# Side-chain replacements in a minibinder for an Aha1-like domain

The target is the Activator of Hsp90 ATPase homologue 1/2-like C-terminal domain-containing protein from Pseudomonadota.

Target sequence: MSAAIFELSVTCHVAAPREIAWKVWTDLKDQWFCPKPWRAEVIEEDLRSGGRSAVRMFGPDGEDTGPMEGVFLEVVPGEKVVTTDAYASGWIPQTPFMTAIWSFADEGEGTRFTATARHWDAEAMERHKEMGFHPGWDQMAEQFKALCEASAASA

Starting minibinder, 65 residues: GISLWQVMGAIGFVNEFVKEVDLDDENAEEKFVEKFKELFGPFIGDEEDYENLEALALRALRRKR

All structures and binding effects described here come from computation, not measurement.

## Candidate 1: W5D

What happens when Trp5, in the binder's first helix, becomes aspartate?

Result: Predicted affinity is lower, and the starting design remains the baseline. The tryptophan lies among the target's Phe33, Phe97, Met98, Trp102 and Trp137. With aspartate, the binder cannot be placed reliably, so its new contacts are unknown. A short, charged side chain is probably a poor substitute for a large ring in such nonpolar surroundings.

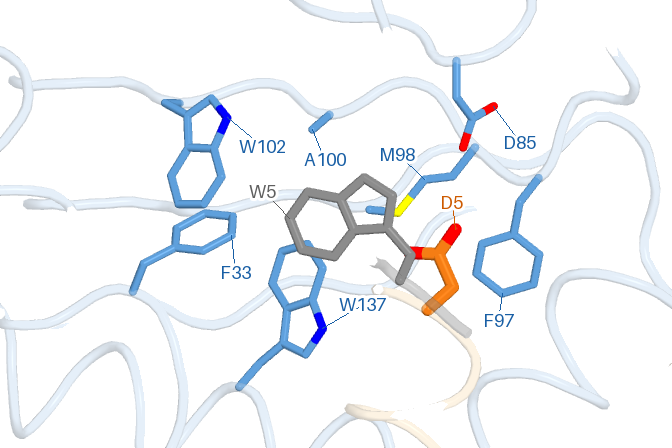
W5D, with the old side chain in gray, the new one in orange and target residues, including Phe33, Phe97, Trp102 and Trp137, in blue. In every panel, a dashed line is a polar contact in that particular model; some don't hold up in repeat predictions, and the text doesn't count them.

## Candidate 2: N15V

Farther along helix 1, does it matter if polar Asn15 becomes nonpolar valine?

Result: The replacement is predicted to be tolerated, with no real gain, and the baseline stands. Asparagine only grazes the target's Gln139, and valine is just as loosely associated with its Pro135. Neither seems engaged enough for polarity to matter.

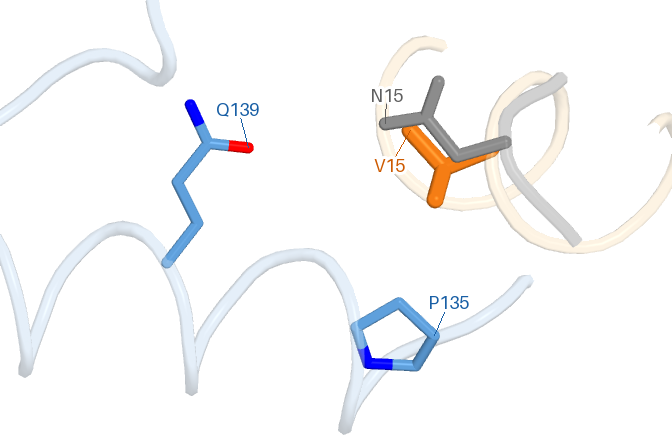
N15V beside target residues Pro135 and Gln139.

## Candidate 3: L4A

What follows from trimming Leu4, near the start of helix 1, to alanine?

Result: The change is computed to be favorable, and L4A enters the baseline. Leucine contacts the target's Phe33, Val55, Met57 and Met68, whereas alanine meets Thr65 and Met68. The binder also shifts, bringing its Gln6 against target Met131 and its Met8 against target Gly136 and Trp137. The benefit may come from this repositioning, more than from any preference for alanine itself.

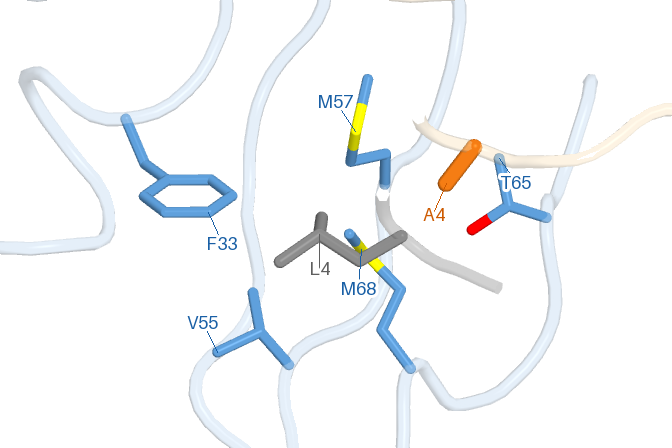
L4A with target residues Phe33, Val55, Met57, Thr65 and Met68.

## Candidate 4: G9A

How much difference does a methyl group make when Gly9 in helix 1 becomes alanine?

Result: Predicted affinity is far higher, and G9A is carried forward. Glycine makes only glancing contact with the target's Met131, Gly132 and Pro135, while alanine rests against its Phe97. The binder moves again, so that its Ser3 hydrogen-bonds to target Asp85 and its Trp5 reaches target Ala100. In exchange, binder Ala4, Trp5 and Gln6 lose touch with target Thr65, Met68 and Met131, respectively.

Alanine generally stabilizes a helix better than glycine, and here it also offers nonpolar surface to an aromatic ring. Both effects could contribute, along with the new seating.

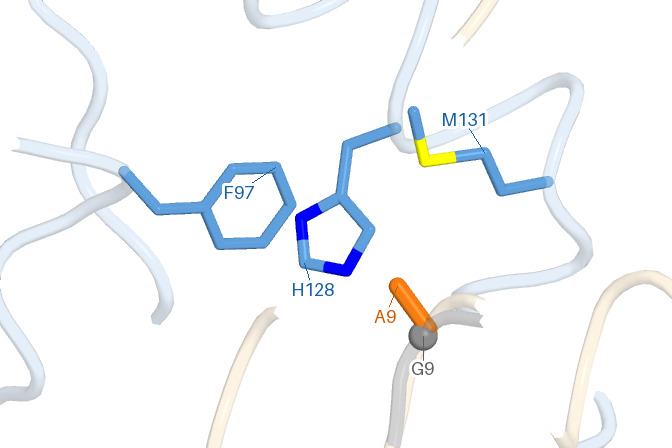
G9A, with the old binder laid onto the new pose, near target residues Phe97, His128 and Met131.

## Candidate 5: R59K

In helix 3, what is the effect of exchanging Arg59 for lysine, another positive residue?

Result: The calculation has no clear preference, so arginine stays. Both residues hydrogen-bond to the backbone of target Asp61, and lysine also lies against target Glu63. Either long, positive side chain appears to suit this acidic loop.

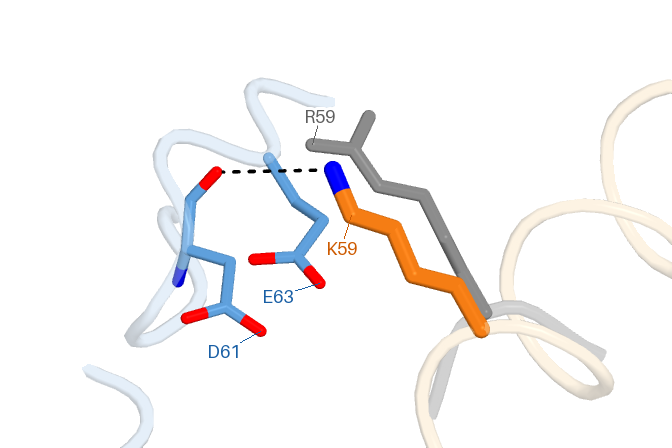
R59K alongside target residues Asp61 and Glu63.

## Candidate 6: G12F

Suppose Gly12 in helix 1 becomes phenylalanine: how does the design respond?

Result: This replacement is expected to help, and it joins L4A and G9A in the baseline. Glycine scarcely reaches target Met131, but the phenyl ring settles against the target's Pro35, Gly136 and Trp137. Elsewhere, binder Ala4, Trp5 and Ile11 gain contact with target Phe33, Met140 and Pro35, respectively, while binder Glu16 parts from target Gly132.

The ring plausibly fills space that glycine leaves empty. Proline and tryptophan are good partners for an aromatic group, and a glycine on the target allows a close approach.

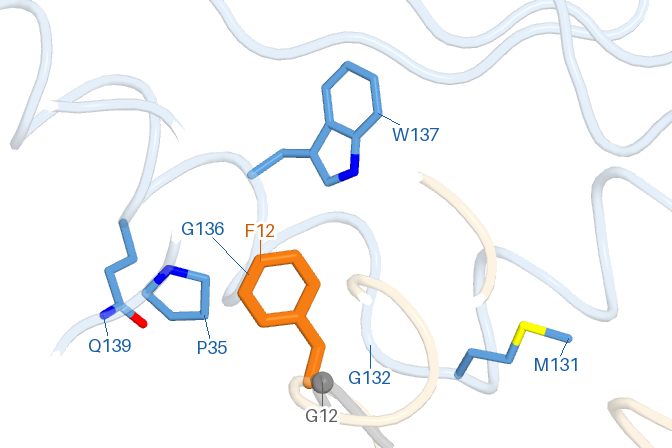
G12F among target residues including Pro35, Met131, Gly136 and Trp137.

## Candidate 7: F43L

What if Phe43 in helix 2 trades its ring for the branched chain of leucine?

Result: Predicted affinity is about the same, and Phe43 is retained. Phenylalanine touches the target's Phe97, Ala124, Arg127 and Met131, whereas leucine keeps only Phe97. The contacts do not explain why losing the others costs so little.

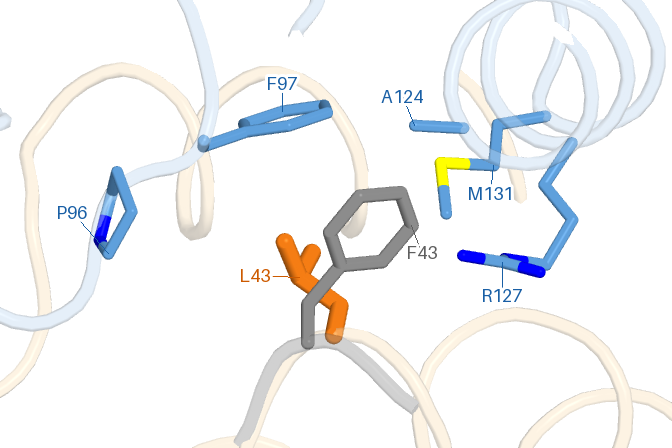
F43L with target residues Pro96, Phe97, Ala124, Arg127 and Met131.

## Candidate 8: A4L

With Ala9 and Phe12 now in the binder, what does returning leucine to position 4 do?

Result: The reversal is computed to be neutral, and the baseline keeps alanine. Leucine adds the target's Val55 and Met57 to alanine's partners, Phe33 and Met68. Meanwhile, binder Trp5 loses target Met140, and binder Met8 loses target Cys34. These changes may offset each other. Alanine's earlier advantage thus seems to depend on the surrounding sequence and pose.

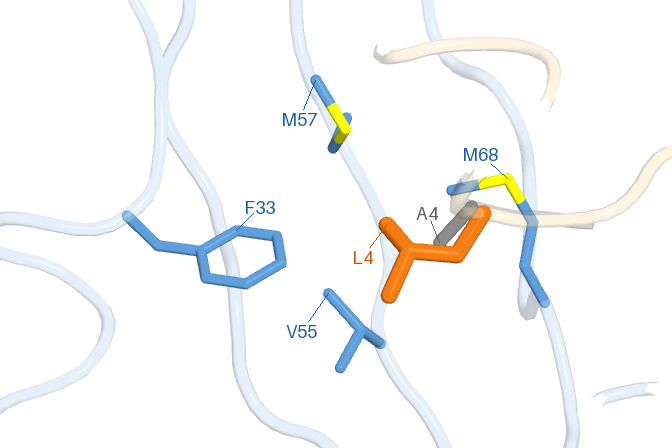
A4L beside target residues Phe33, Val55, Met57 and Met68.

## Candidate 9: Q6Y

How does tyrosine fare in place of Gln6 in helix 1?

Result: It is expected neither to help nor to hurt, and is not adopted. Glutamine leans on target Phe97. Tyrosine extends across Thr95, Pro96 and Phe97 of that loop and hydrogen-bonds to the Pro96 backbone, while binder Trp5 loses contact with target Ala100. A new hydrogen bond often just replaces one to water, which may limit its value here.

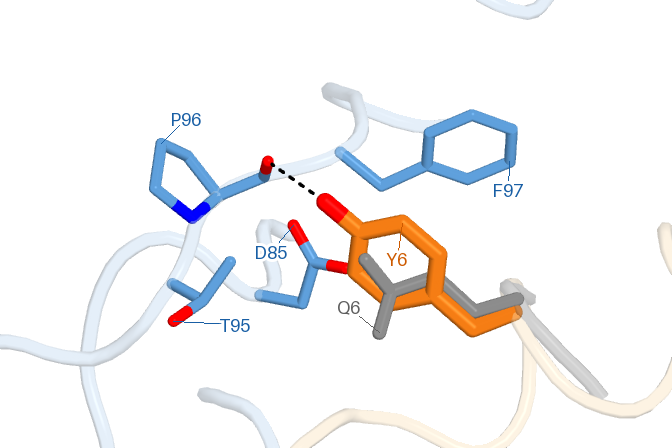
Q6Y near target residues Asp85, Thr95, Pro96 and Phe97.

## Candidate 10: F40M

Does the prediction move when Phe40 in helix 2 becomes flexible methionine?

Result: Predicted affinity holds roughly level, leaving the baseline as it is. Either side chain sits against target Met131. With methionine, binder Ala9 also meets that residue, binder Glu16 reaches target Gly132, and binder Glu38 is no longer close to the similarly charged target Glu130. Preserving a nonpolar contact may be all that position 40 needs.

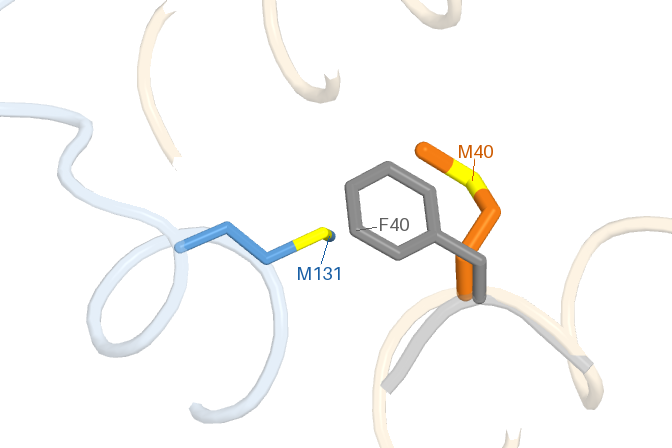
F40M next to target residue Met131.

## Candidate 11: W5Y

What comes of putting tyrosine in place of the binder's Trp5?

Result: Tyrosine is predicted to be tolerated but offers no advantage, so tryptophan remains. Both contact the target's Phe33, Phe97, Met98, Ala100, Trp102 and Trp137. Tyrosine gives up target Met140 and forms a hydrogen bond to target Thr83. Farther away, binder Glu16 gains target Gly132, and binder Arg63 no longer rests against target Asp61. Taken with W5D, this suggests that the pocket suits a large aromatic side chain without requiring tryptophan specifically.

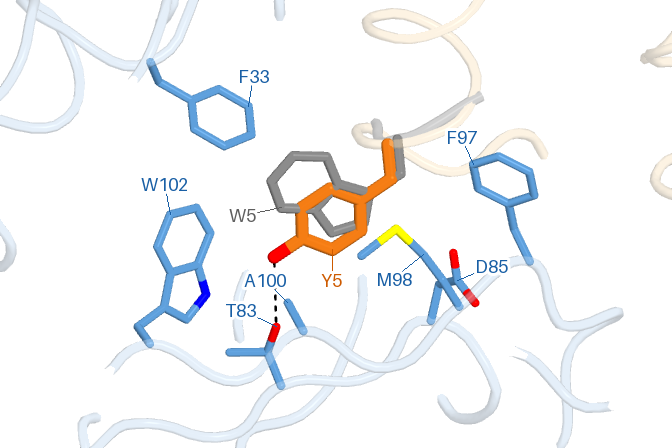
W5Y amid target residues including Phe33, Thr83, Phe97, Met98 and Trp102.

## Candidate 12: I2F

In the binder's N-terminal loop, what does changing Ile2 to phenylalanine do?

Result: The calculation favors neither version, and Ile2 is kept. Isoleucine just brushes target Met68, and phenylalanine makes fuller contact with it. So near the chain's end, mobility may limit what that contact is worth.

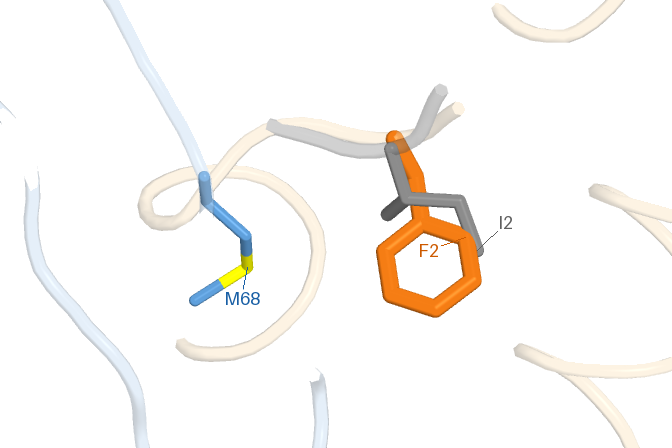
I2F beside target residue Met68.

## Candidate 13: I2K

And if the same Ile2 becomes positively charged lysine?

Result: Predicted affinity is essentially unchanged, as is the baseline. Lysine exchanges the faint contact with target Met68 for a hydrogen bond to the backbone of target Thr65. With branched, aromatic and charged residues faring alike, position 2 probably contributes little.

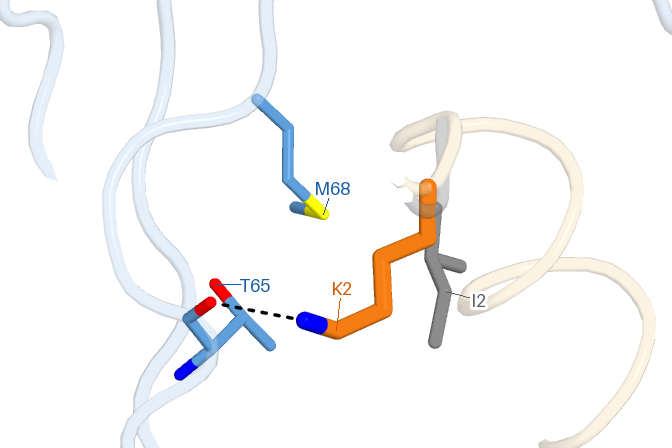
I2K with target residues Thr65 and Met68.

## Candidate 14: V7L

What is the consequence of lengthening Val7 in helix 1 to leucine?

Result: The replacement is computed to make little difference and is set aside. Both residues touch the target's Met57 and Met68, but leucine reaches its Trp38 instead of its Thr65. Binder Trp5 loses target Met140, and binder Arg59 no longer lies against target Glu63. The extra carbon seems to redistribute contacts without improving the overall fit.

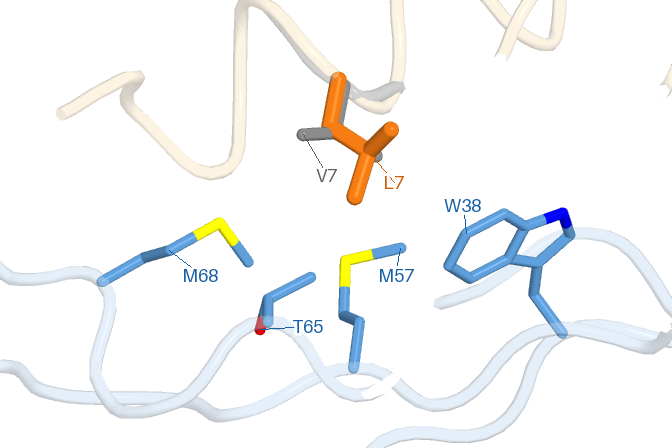
V7L among target residues Trp38, Met57, Thr65 and Met68.

## Candidate 15: I11M

One helical turn along, how does unbranched methionine compare with Ile11?

Result: The two are about equal in predicted affinity, so isoleucine stays. It contacts the target's Pro35 and Trp38, while methionine retains only Trp38. Binder Leu56 picks up target Glu63, and binder Trp5 loses target Met140. Covering Trp38 with a nonpolar group may be this position's main role.

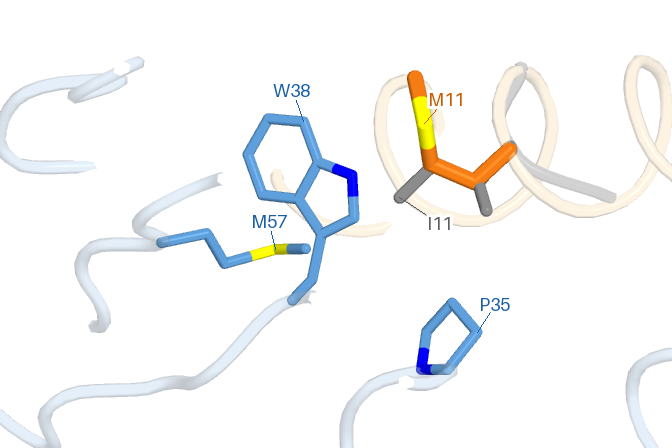
I11M near target residues Pro35, Trp38 and Met57.

## Candidate 16: A4P

What happens when proline, with its constrained backbone, replaces the binder's Ala4?

Result: Proline is predicted to be tolerated, without displacing the baseline. It keeps alanine's contacts with target Phe33 and Met68 and adds target Val55, while binder Trp5 loses target Met140. Proline usually disrupts the middle of a helix but is often accepted in the first turn, which probably explains the tolerance here.

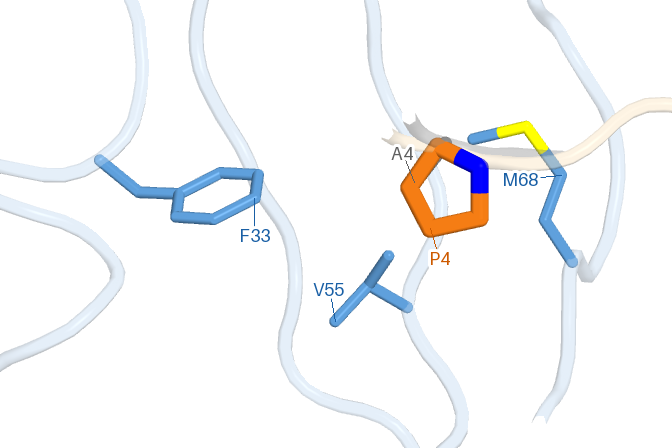
A4P with target residues Phe33, Val55 and Met68.

## Candidate 17: E38Y

In helix 2, what follows when negatively charged Glu38 becomes tyrosine?

Result: The change is computed to be about neutral and is not carried forward. Glutamate sits near another negative charge, target Glu130. Tyrosine removes that pairing, lies against target Arg127 and makes a backbone hydrogen bond to it, while binder Ala9 gains target Met131. These contacts look useful and do not account for the flat outcome, though water may already screen the original repulsion.

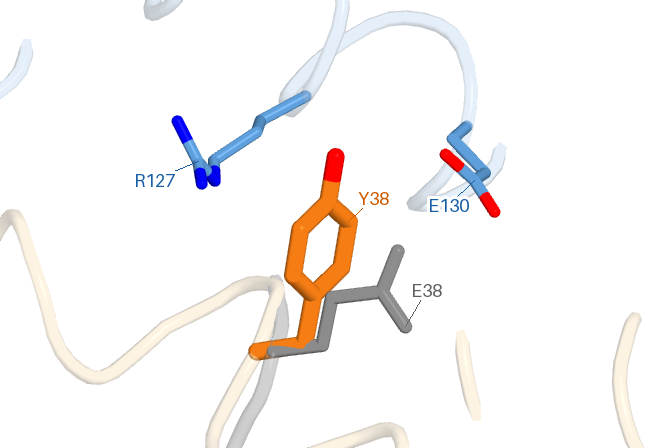
E38Y alongside target residues Arg127 and Glu130.

## The final design: L4A, G9A and G12F

The best design carries L4A, G9A and G12F, all in helix 1. Its predicted affinity is far higher than that of the starting design, and its interface is modelled with confidence.

Final sequence: GISAWQVMAAIFFVNEFVKEVDLDDENAEEKFVEKFKELFGPFIGDEEDYENLEALALRALRRKR

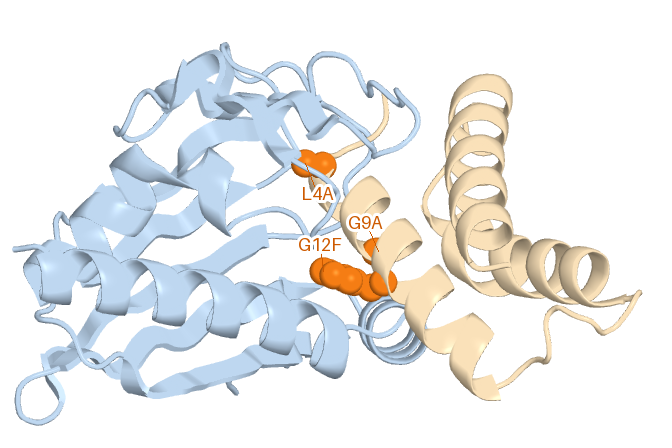
The whole final complex, with the target in pale blue, the binder in pale orange and the side chains that differ from the start as orange spheres.

## What does this target want from a binder?

The predictions favor a largely nonpolar face on helix 1. They call for a large aromatic residue, tryptophan or tyrosine, at binder position 5, in the pocket lined by the target's Phe33, Phe97, Met98, Trp102 and Trp137. They prefer alanine to glycine at position 9, against target Phe97, and phenylalanine to glycine at position 12, against target Pro35, Gly136 and Trp137. Nonpolar residues at binder positions 7, 8 and 11 complete this face around target Pro35, Trp38 and Met57. Alanine is favored at position 4 in the starting context, but leucine and proline do about as well once Ala9 and Phe12 are present.

Around this core, the calculation is permissive. Binder positions 40 and 43 cover target Met131 and Phe97 and accept the other nonpolar residues tried, while arginine or lysine at position 59 suits the loop bearing target Asp61 and Glu63. The replacements at binder positions 2, 6, 15 and 38 bring no predicted gain, even where they add contacts.

What the predictions advise against is aspartate in the aromatic pocket, and glycine at binder positions 9 and 12, where a side chain can reach the target.